A minibinder and its mutants against bacterial shikimate kinase

The target was a bacterial shikimate kinase, with this sequence: MPDPCRGGLQTHPLRAMNLLLTGFMGVGKSTIGRLLARRLGYCLLDTDTEIERQQDCTIADIFRDAGEIRFRDLETRLLESLQSVQNTIIATGGGMVVREQNRALMQSLGKRVYLRTPPAHLIGRLSRDKHRPLLHQGEETPEQRVTRLLNEREPIYMEAEVVVDTQHLTPAQTATEIIRKL

The starting minibinder had this sequence: GKESLKPIMDKVVAETEEDKKRVELLRNSSVELIGDYAYLKGENGKEVMRGEKKKGQSDSNFIVDFIITIFENFLSEALAFQAVSALLDLLKQ

The two are predicted to dock like this:
């Protein structure tokens, strides 16, 4: 079966640059990736899905049978194998940015785009119990704890070449802003 | 201690067959803290993932941090968001 990502589109913007979408869960990488791919005439590649396709098994199978290190090595191999692709939106798995080798491979592939939503905003979207008064001074609420833990992860994401604050943007507005900052 | 992920994963709704497999793996898994390490253990007790406690981190914060990392690594973005919501509900109890 032909792979449409390998040369089906002739009317791209002037660049053959790949875009690598990064960000916390809940920021909308898949939705924004689809919008970007449509607007730019680019292909969309989800790294987790592509690993599963290449291995002919699930990521769950890989972890169960061979462990986390094997999966991380497959992530690195995928990035190595992608070095010749063009005009592709690469939606990255959550852990992919952690390995320094992967960040170097991403830099050679194209531009990393961090879809930033402050962790407090992400967690605020999940809370059904609005901001209730605390009865106990000095103790974190569960929301505050998770927010702080996510904030500790953010420095690696902030190394991206393009950072788009999505907090007050729809997915469509986010895609527009990403294109503007290219 | 040993903490089952079933209470969290029972609240997550997966749509694709791939996502259902990821959810089922975690539903049958537990997190076990031994010394400065946390382990994600599958149904058969086999290590699926491990993490190391940060200097000065409390055990409670370490376990929550590790569970968030599990969700980021194993679940699609939409499912991870659902799972964090379920985790927050559990922590409020």
């Amino acid at each position: 079966m032909p792979d449409p990502c390998r040369g089906g589109l002739q009317t791209h913007p002037l660049r053959a640059m790949n875009l690598l979408l990064t960000g916390f869960m809940g920021v909308g990488k898949s939705t924004i990736g689809r919008l970007l791919a449509r607007r730019l005439g680019y292909c969309l590649l989800d790294t987790d899905t592509e690993i599963e396709r290449q291995q002919d098994c699930t990521i769950a199978d890989i972890f169960r049978d061979a462990g986390e290190i094997r999966f991380r090595d497959l992530e690195t191999r995928l990035l190595e194998s992608l070095q010749s692709v063009q005009n592709t939106i690469i939606a990255t798995g959550g852990g992919m940015v952690v390995r320094e080798q992967n960040r170097a491979l991403m830099q050679s592939l194209g531009k990393r785009v961090y879809l930033r939503t402050p962790p407090a905003h992400l967690i605020g979207r999940l809370s059904r119990d609005k901001h209730r008064p605390l009865l106990h001074q000095g103790e974190e609420t569960p929301e505050q704890r998770v927010t702080r833990l996510l904030n500790e992860r953010e420095p690696i994401y902030m190394e991206a070449e393009v950072v788009v604050d999505t907090q007050h943007l729809t997915p469509a507005q986010t895609a527009t802003e990403i294109i503007r900052k290219l | 201690g040993k903490e089952s992920l079933k209470p969290i994963m029972d609240k997550v709704v997966a749509e694709t067959e791939e996502d259902k497999k990821r959810v089922e793996l975690l539903r049958n898994s537990s997190v076990e803290l031994i010394g400065d390490y946390a382990y994600l253990k599958g149904e058969n007790g086999k290590e699926v993932m491990r993490g190391e406690k940060k200097k000065g981190q409390s055990d409670s914060n370490f376990i929550v941090d590790f569970i968030i990392t599990i969700f980021e690594n194993f679940l699609s973005e939409a499912l991870a968001f659902q799972a964090v919501s379920a985790l927050l509900d559990l922590l409020k109890q």

Every structure and change in binding described here was computed by a predictive model, not measured.

We begin with L91V, which was a far poorer predicted binder than its parent, meaning the best design so far. Leu91, in the binder's fourth helix, had rested against the target's Pro142, and with valine the model found no reliable way to place the binder. The shorter side chain may have fallen short of the proline. The starting design remained the parent.

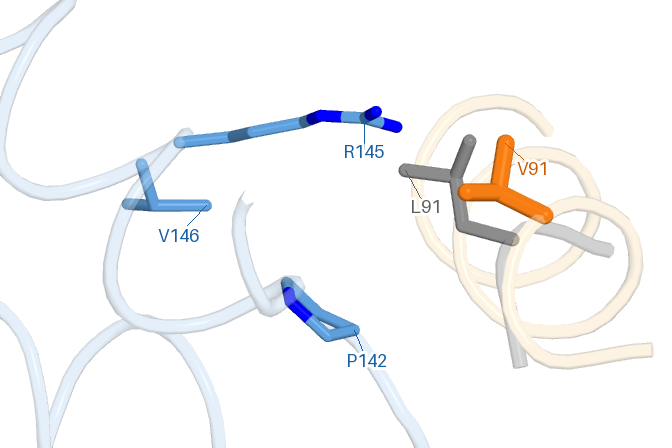
L91V beside target Pro142, Arg145 and Val146, with the old side chain in gray, the new one in orange and target residues in blue. Only one of the repeated predictions is pictured each time, with dashes for its possible hydrogen bonds; some don't hold up in repeat predictions, and the text doesn't count them.

K21L, in the second helix, also gave a much poorer predicted binder. The binder's Lys21 had leaned on target Thr58, and the mutant had no dependable placement. Leucine keeps a greasy surface but gives up reach and positive charge, though that contact alone hardly explains so large a drop.

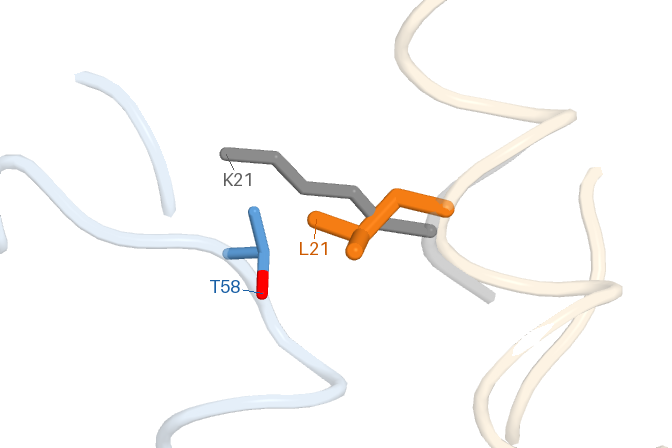
K21L near target Thr58, with the mutant superimposed on the parent's pose.

With K92W, the design became a far poorer predicted binder. Lys92, at the end of the binder's fourth helix, had touched target Pro142 and formed a salt bridge with Glu143. Tryptophan is bulky and cannot make that charge pair, which may be why the modelled complex became uncertain.

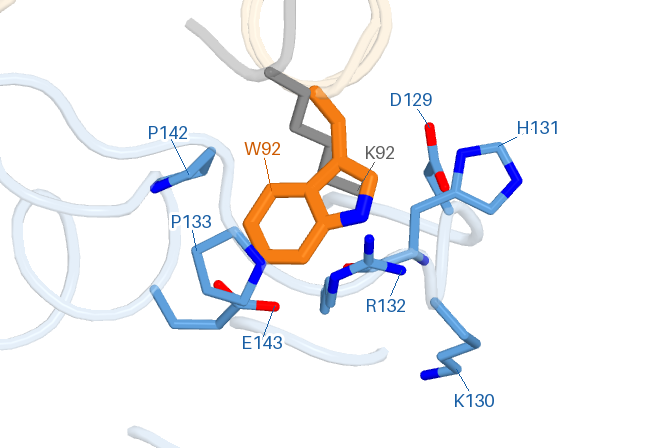
K92W with target residues Asp129 through Pro133, Pro142 and Glu143.

Next came E72K, a far poorer predicted binder as well. From the third helix, the binder's Glu72 had lain against target Met25 and made a salt bridge with Arg153. The mutant could not be placed reliably, plausibly because lysine turned attraction to that arginine into repulsion.

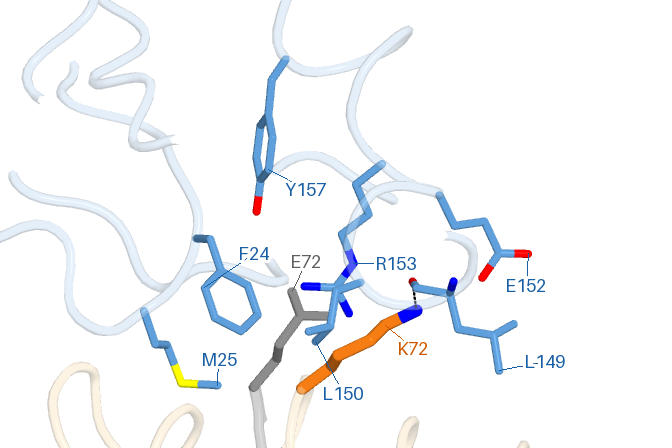
E72K among target residues including Met25, Leu149, Glu152 and Arg153.

L88I produced a better predicted binder. In the binder's fourth helix, Leu88 had contacted target Leu126, Pro142, Glu143 and Val146. Isoleucine kept Glu143 and Val146 and traded the others for Ile123, while binder Val84 lost touch with target Leu126. Branching closer to the backbone perhaps suited this largely hydrophobic patch. This mutant became the parent.

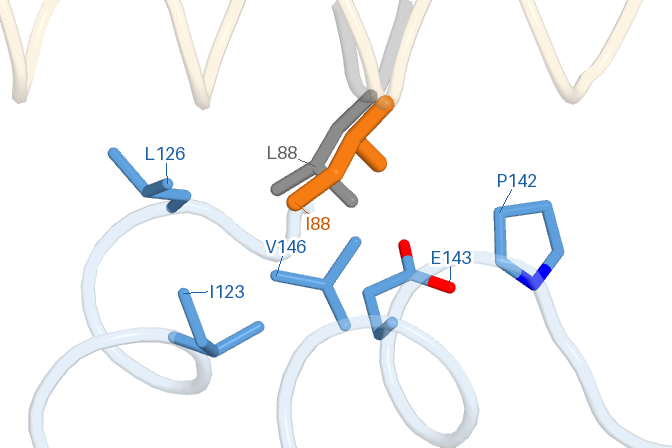
L88I with target Ile123, Leu126, Pro142, Glu143 and Val146.

D65P and F81E came together, and the result was a far poorer predicted binder with no trustworthy placement. The binder's Asp65 had touched target Leu149 and held Arg153 through a salt bridge and a backbone hydrogen bond. Its Phe81 had nestled among target Met25, Gly26, Leu122, Arg125 and Leu126. Proline could have distorted the third helix, and glutamate could have buried a charge in mostly nonpolar surroundings, but the two effects cannot be separated here.

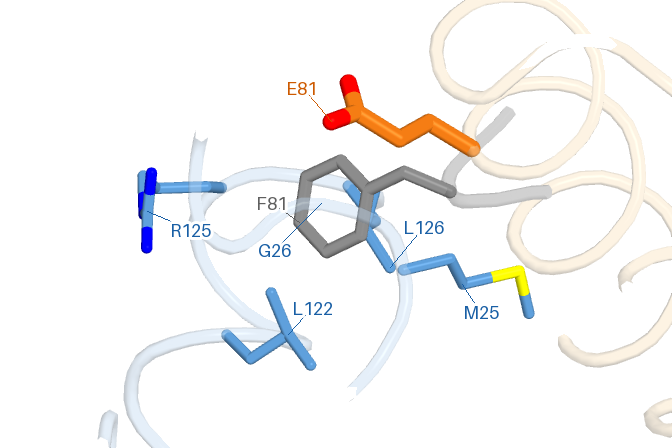
F81E with target Met25, Gly26, Leu122, Arg125 and Leu126.

S85F left predicted binding about where it was. Ser85, in the binder's fourth helix, had touched target Leu126, and phenylalanine reached Ile123 as well. The extra hydrophobic contact brought no clear benefit, so the parent kept its serine.

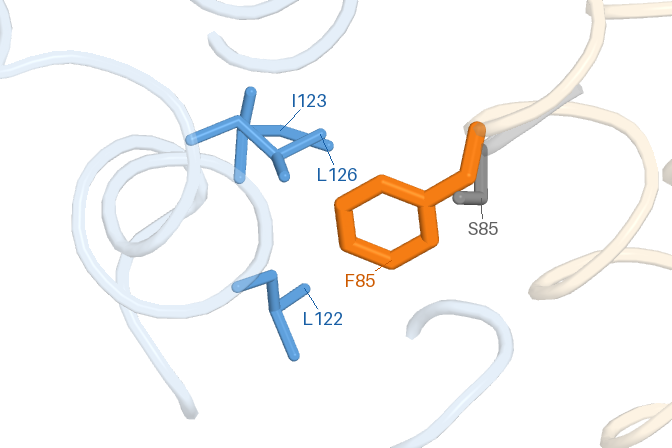
S85F beside target Leu122, Ile123 and Leu126.

The D65Y mutant was a much poorer predicted binder. Tyrosine still touched target Leu149 and hydrogen-bonded to Arg153, but the salt bridge to that arginine was gone. The binder's Ile68 also lost contact with both residues, and its Glu77 no longer sat against target Gly28. Gains elsewhere, including a salt bridge from binder Lys21 to target Asp61, did not compensate. The aspartate's charge was probably worth having, even close to the target's Glu152.

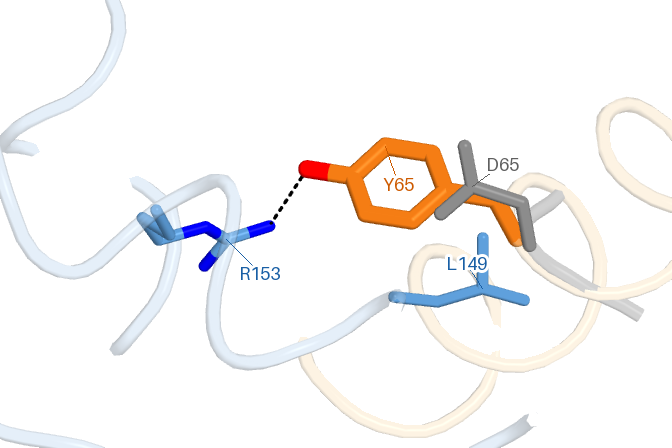
D65Y with target Leu149 and Arg153.

Combining K46P with S85L gave neither a better nor a poorer predicted binder. Lys46, in a binder loop, had only grazed the target's Arg64 and Asp65, and proline made no consistent contact. Leucine met target Leu126 as serine had, while binder Glu72 and Ile88 added contacts with target Arg153 and Pro142, respectively. Position 85 again seemed tolerant, and neither substitution was kept.

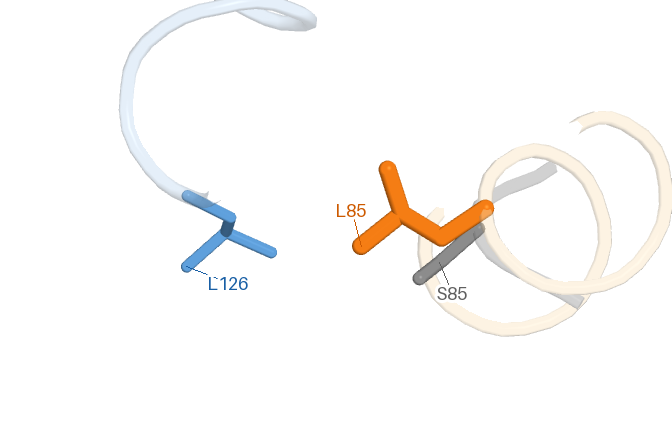
S85L next to target Leu126.

E77M made the design a far poorer predicted binder. Glu77, in the binder's fourth helix, had hydrogen-bonded to the backbone of target Gly26, Val27, Gly28 and Lys29. Glycine-rich loops of this kind point their amide groups inward to cradle an anion, so a carboxylate suits them well. Methionine offers similar length without that chemistry, which likely explains why no convincing complex emerged.

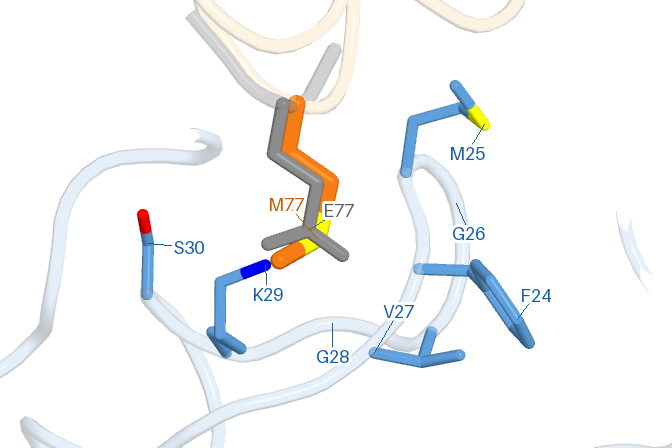
E77M by target residues Phe24 through Ser30, with the mutant superimposed on the parent's pose.

T69Q, in the third helix, yielded a poorer predicted binder. The binder's Thr69 had hydrogen-bonded to target Arg153, whereas glutamine only brushed it. Binder Ile68 also lost target Leu149, and binder Asp65 drew away from target Glu152. The short hydroxyl side chain seems to have been better positioned for the arginine than a longer, more flexible amide.

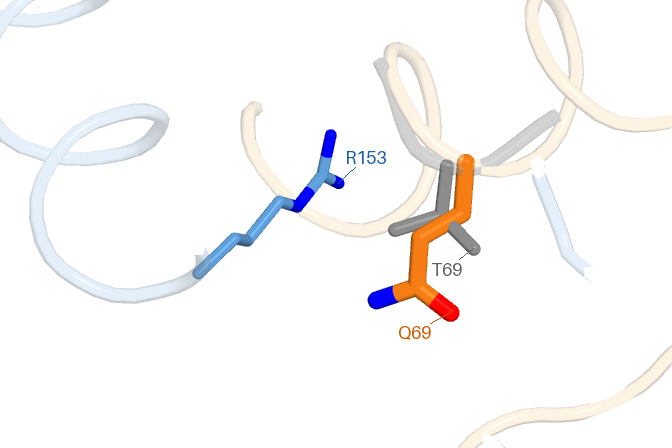
T69Q next to target Arg153.

N61D, in the same helix, gave a better predicted binder. The binder's Asn61 had hydrogen-bonded to target Arg145, while aspartate formed salt bridges with both Arg145 and Arg148 and touched Leu149. Binder Asp65 and Ile68 shifted their contacts just as in the previous mutant, so the likely source of the gain was a negative charge meeting the arginines with almost no change in size. N61D joined L88I in the parent.

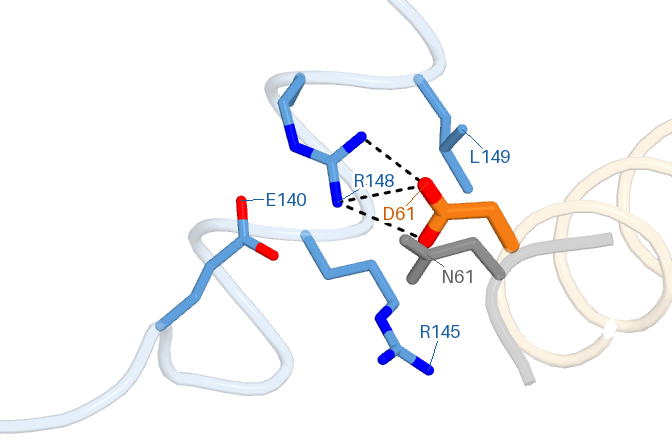
N61D with target Glu140, Arg145, Arg148 and Leu149.

On that background, I88D was a far poorer predicted binder. The binder's Ile88 had sat against target Ile123, Glu143 and Val146, and with aspartate the placement became unreliable. A carboxylate would presumably shed water at a cost there and face a like charge in Glu143. That reading fits both leucine and isoleucine having been accommodated.

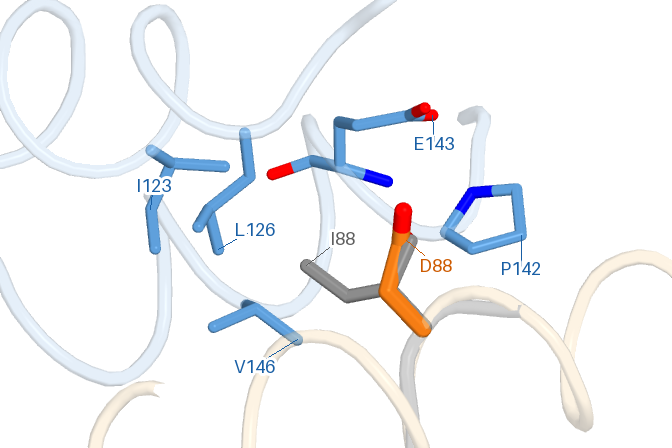
I88D with target Ile123, Leu126, Pro142, Glu143 and Val146, the mutant superimposed on the parent's pose.

Together, N73S and F74I made a better predicted binder. Both third-helix positions kept their partners: serine hydrogen-bonded to target Arg72 as asparagine had, and isoleucine took over the contact with target Phe63. Elsewhere, binder Lys21 and Ile68 regained target Thr58 and Leu149, respectively. The smaller side chains may have let the surfaces settle together, but neither can be credited alone. Both were carried forward.

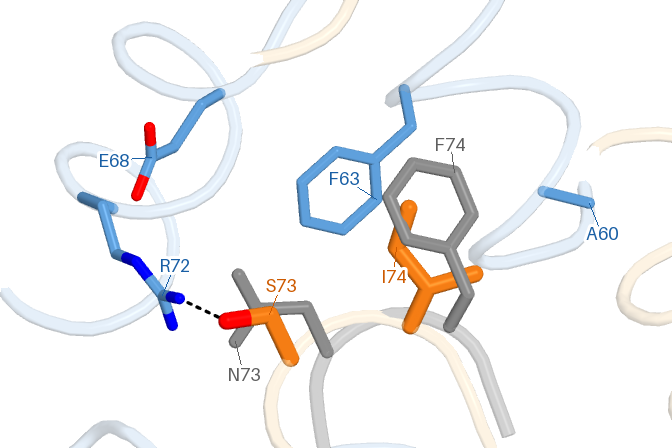
N73S and F74I with target Ala60, Phe63, Glu68 and Arg72.

R50E was about as good a predicted binder as this new parent. In the binder's fourth strand, arginine and glutamate alike made only glancing contact with target Glu68. The position was probably too peripheral for a charge reversal to matter, and the substitution was not retained.

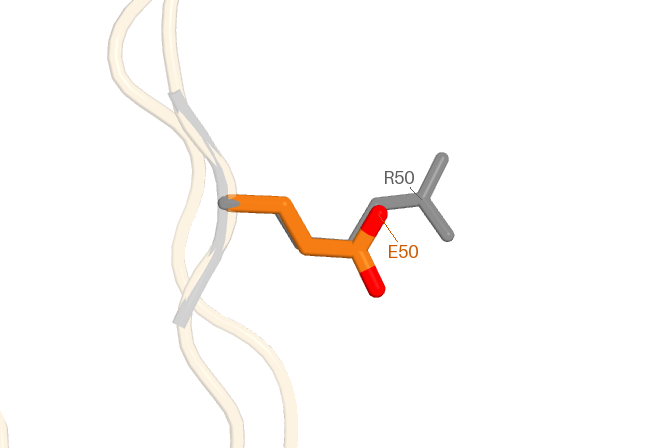
R50E, with no target residue near enough to be drawn.

E72K, tried on the current parent, again gave a far poorer predicted binder. The binder's Glu72 had still been touching target Met25 and pairing with Arg153, and lysine once more left the complex uncertain. Improvements elsewhere had apparently not made this charge reversal tolerable.

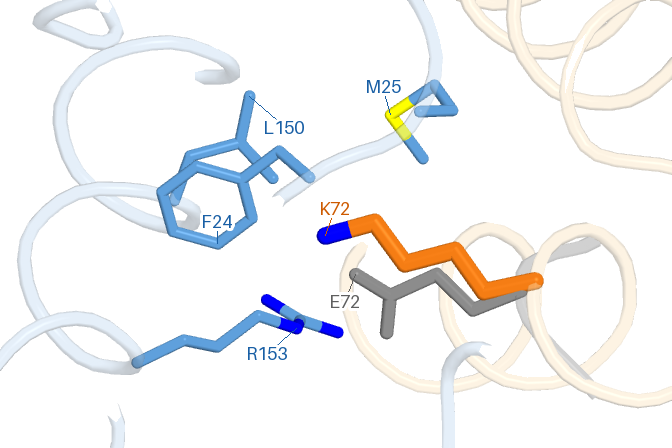
E72K with target Phe24, Met25, Leu150 and Arg153, the mutant superimposed on the parent's pose.

V64L made no appreciable difference to predicted binding. In the binder's third helix, leucine lay against target Arg145 and Leu149 just as valine had, while the salt bridge between binder Lys54 and target Glu152 disappeared. Either aliphatic side chain seemed to serve, and the parent kept valine.

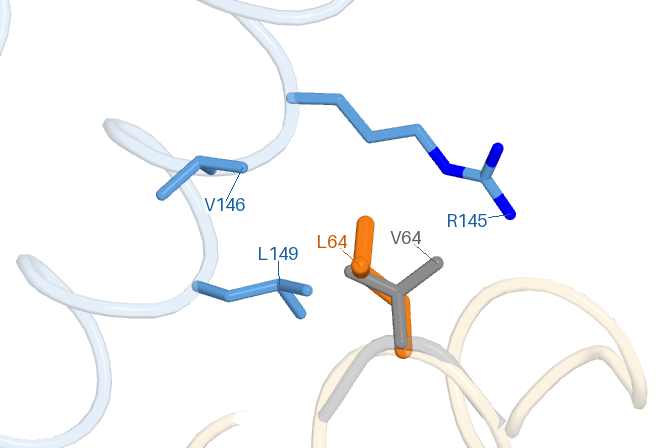
V64L beside target Arg145, Val146 and Leu149.

The best design overall therefore carried N61D, N73S, F74I and L88I, and it was a far better predicted binder than the start, with a confidently modelled interface. Its sequence was: GKESLKPIMDKVVAETEEDKKRVELLRNSSVELIGDYAYLKGENGKEVMRGEKKKGQSDSDFIVDFIITIFESILSEALAFQAVSALIDLLKQ

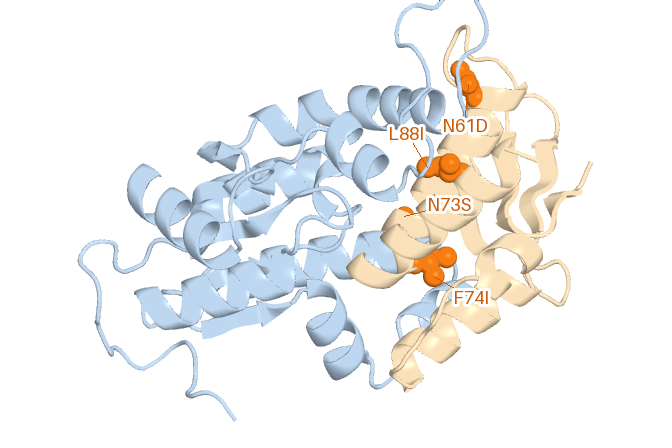
The whole final complex, with the target in pale blue, the binder in pale orange and the side chains changed by N61D, N73S, F74I and L88I as orange spheres.

So what did this target want from a binder? The predictions favored well-placed acids on the binder's third and fourth helices: Asp61 facing target Arg145 and Arg148, Asp65 and Glu72 around target Arg153, and Glu77 against the target backbone from Gly26 to Lys29. They also favored a short hydrogen-bonding side chain, binder Thr69, at that same Arg153. Binder Ser73 and Ile74 were preferred as a pair, facing target Arg72 and Phe63.

Alongside these, the predictions favored a hydrophobic face on the fourth helix, with binder Ile88 against target Ile123 and Val146, and binder Leu91 against target Pro142. Binder Phe81 covered target Met25 and Leu126, though it was never changed alone. Lysine was preferred at binder positions 21 and 92, within reach of the target's Asp61 and Glu143. Extra bulk at binder positions 64 and 85 bought nothing. The changes to avoid, by these predictions, were removing or reversing the paired charges, shortening Leu91, lengthening Thr69 and putting an acid into the hydrophobic patch.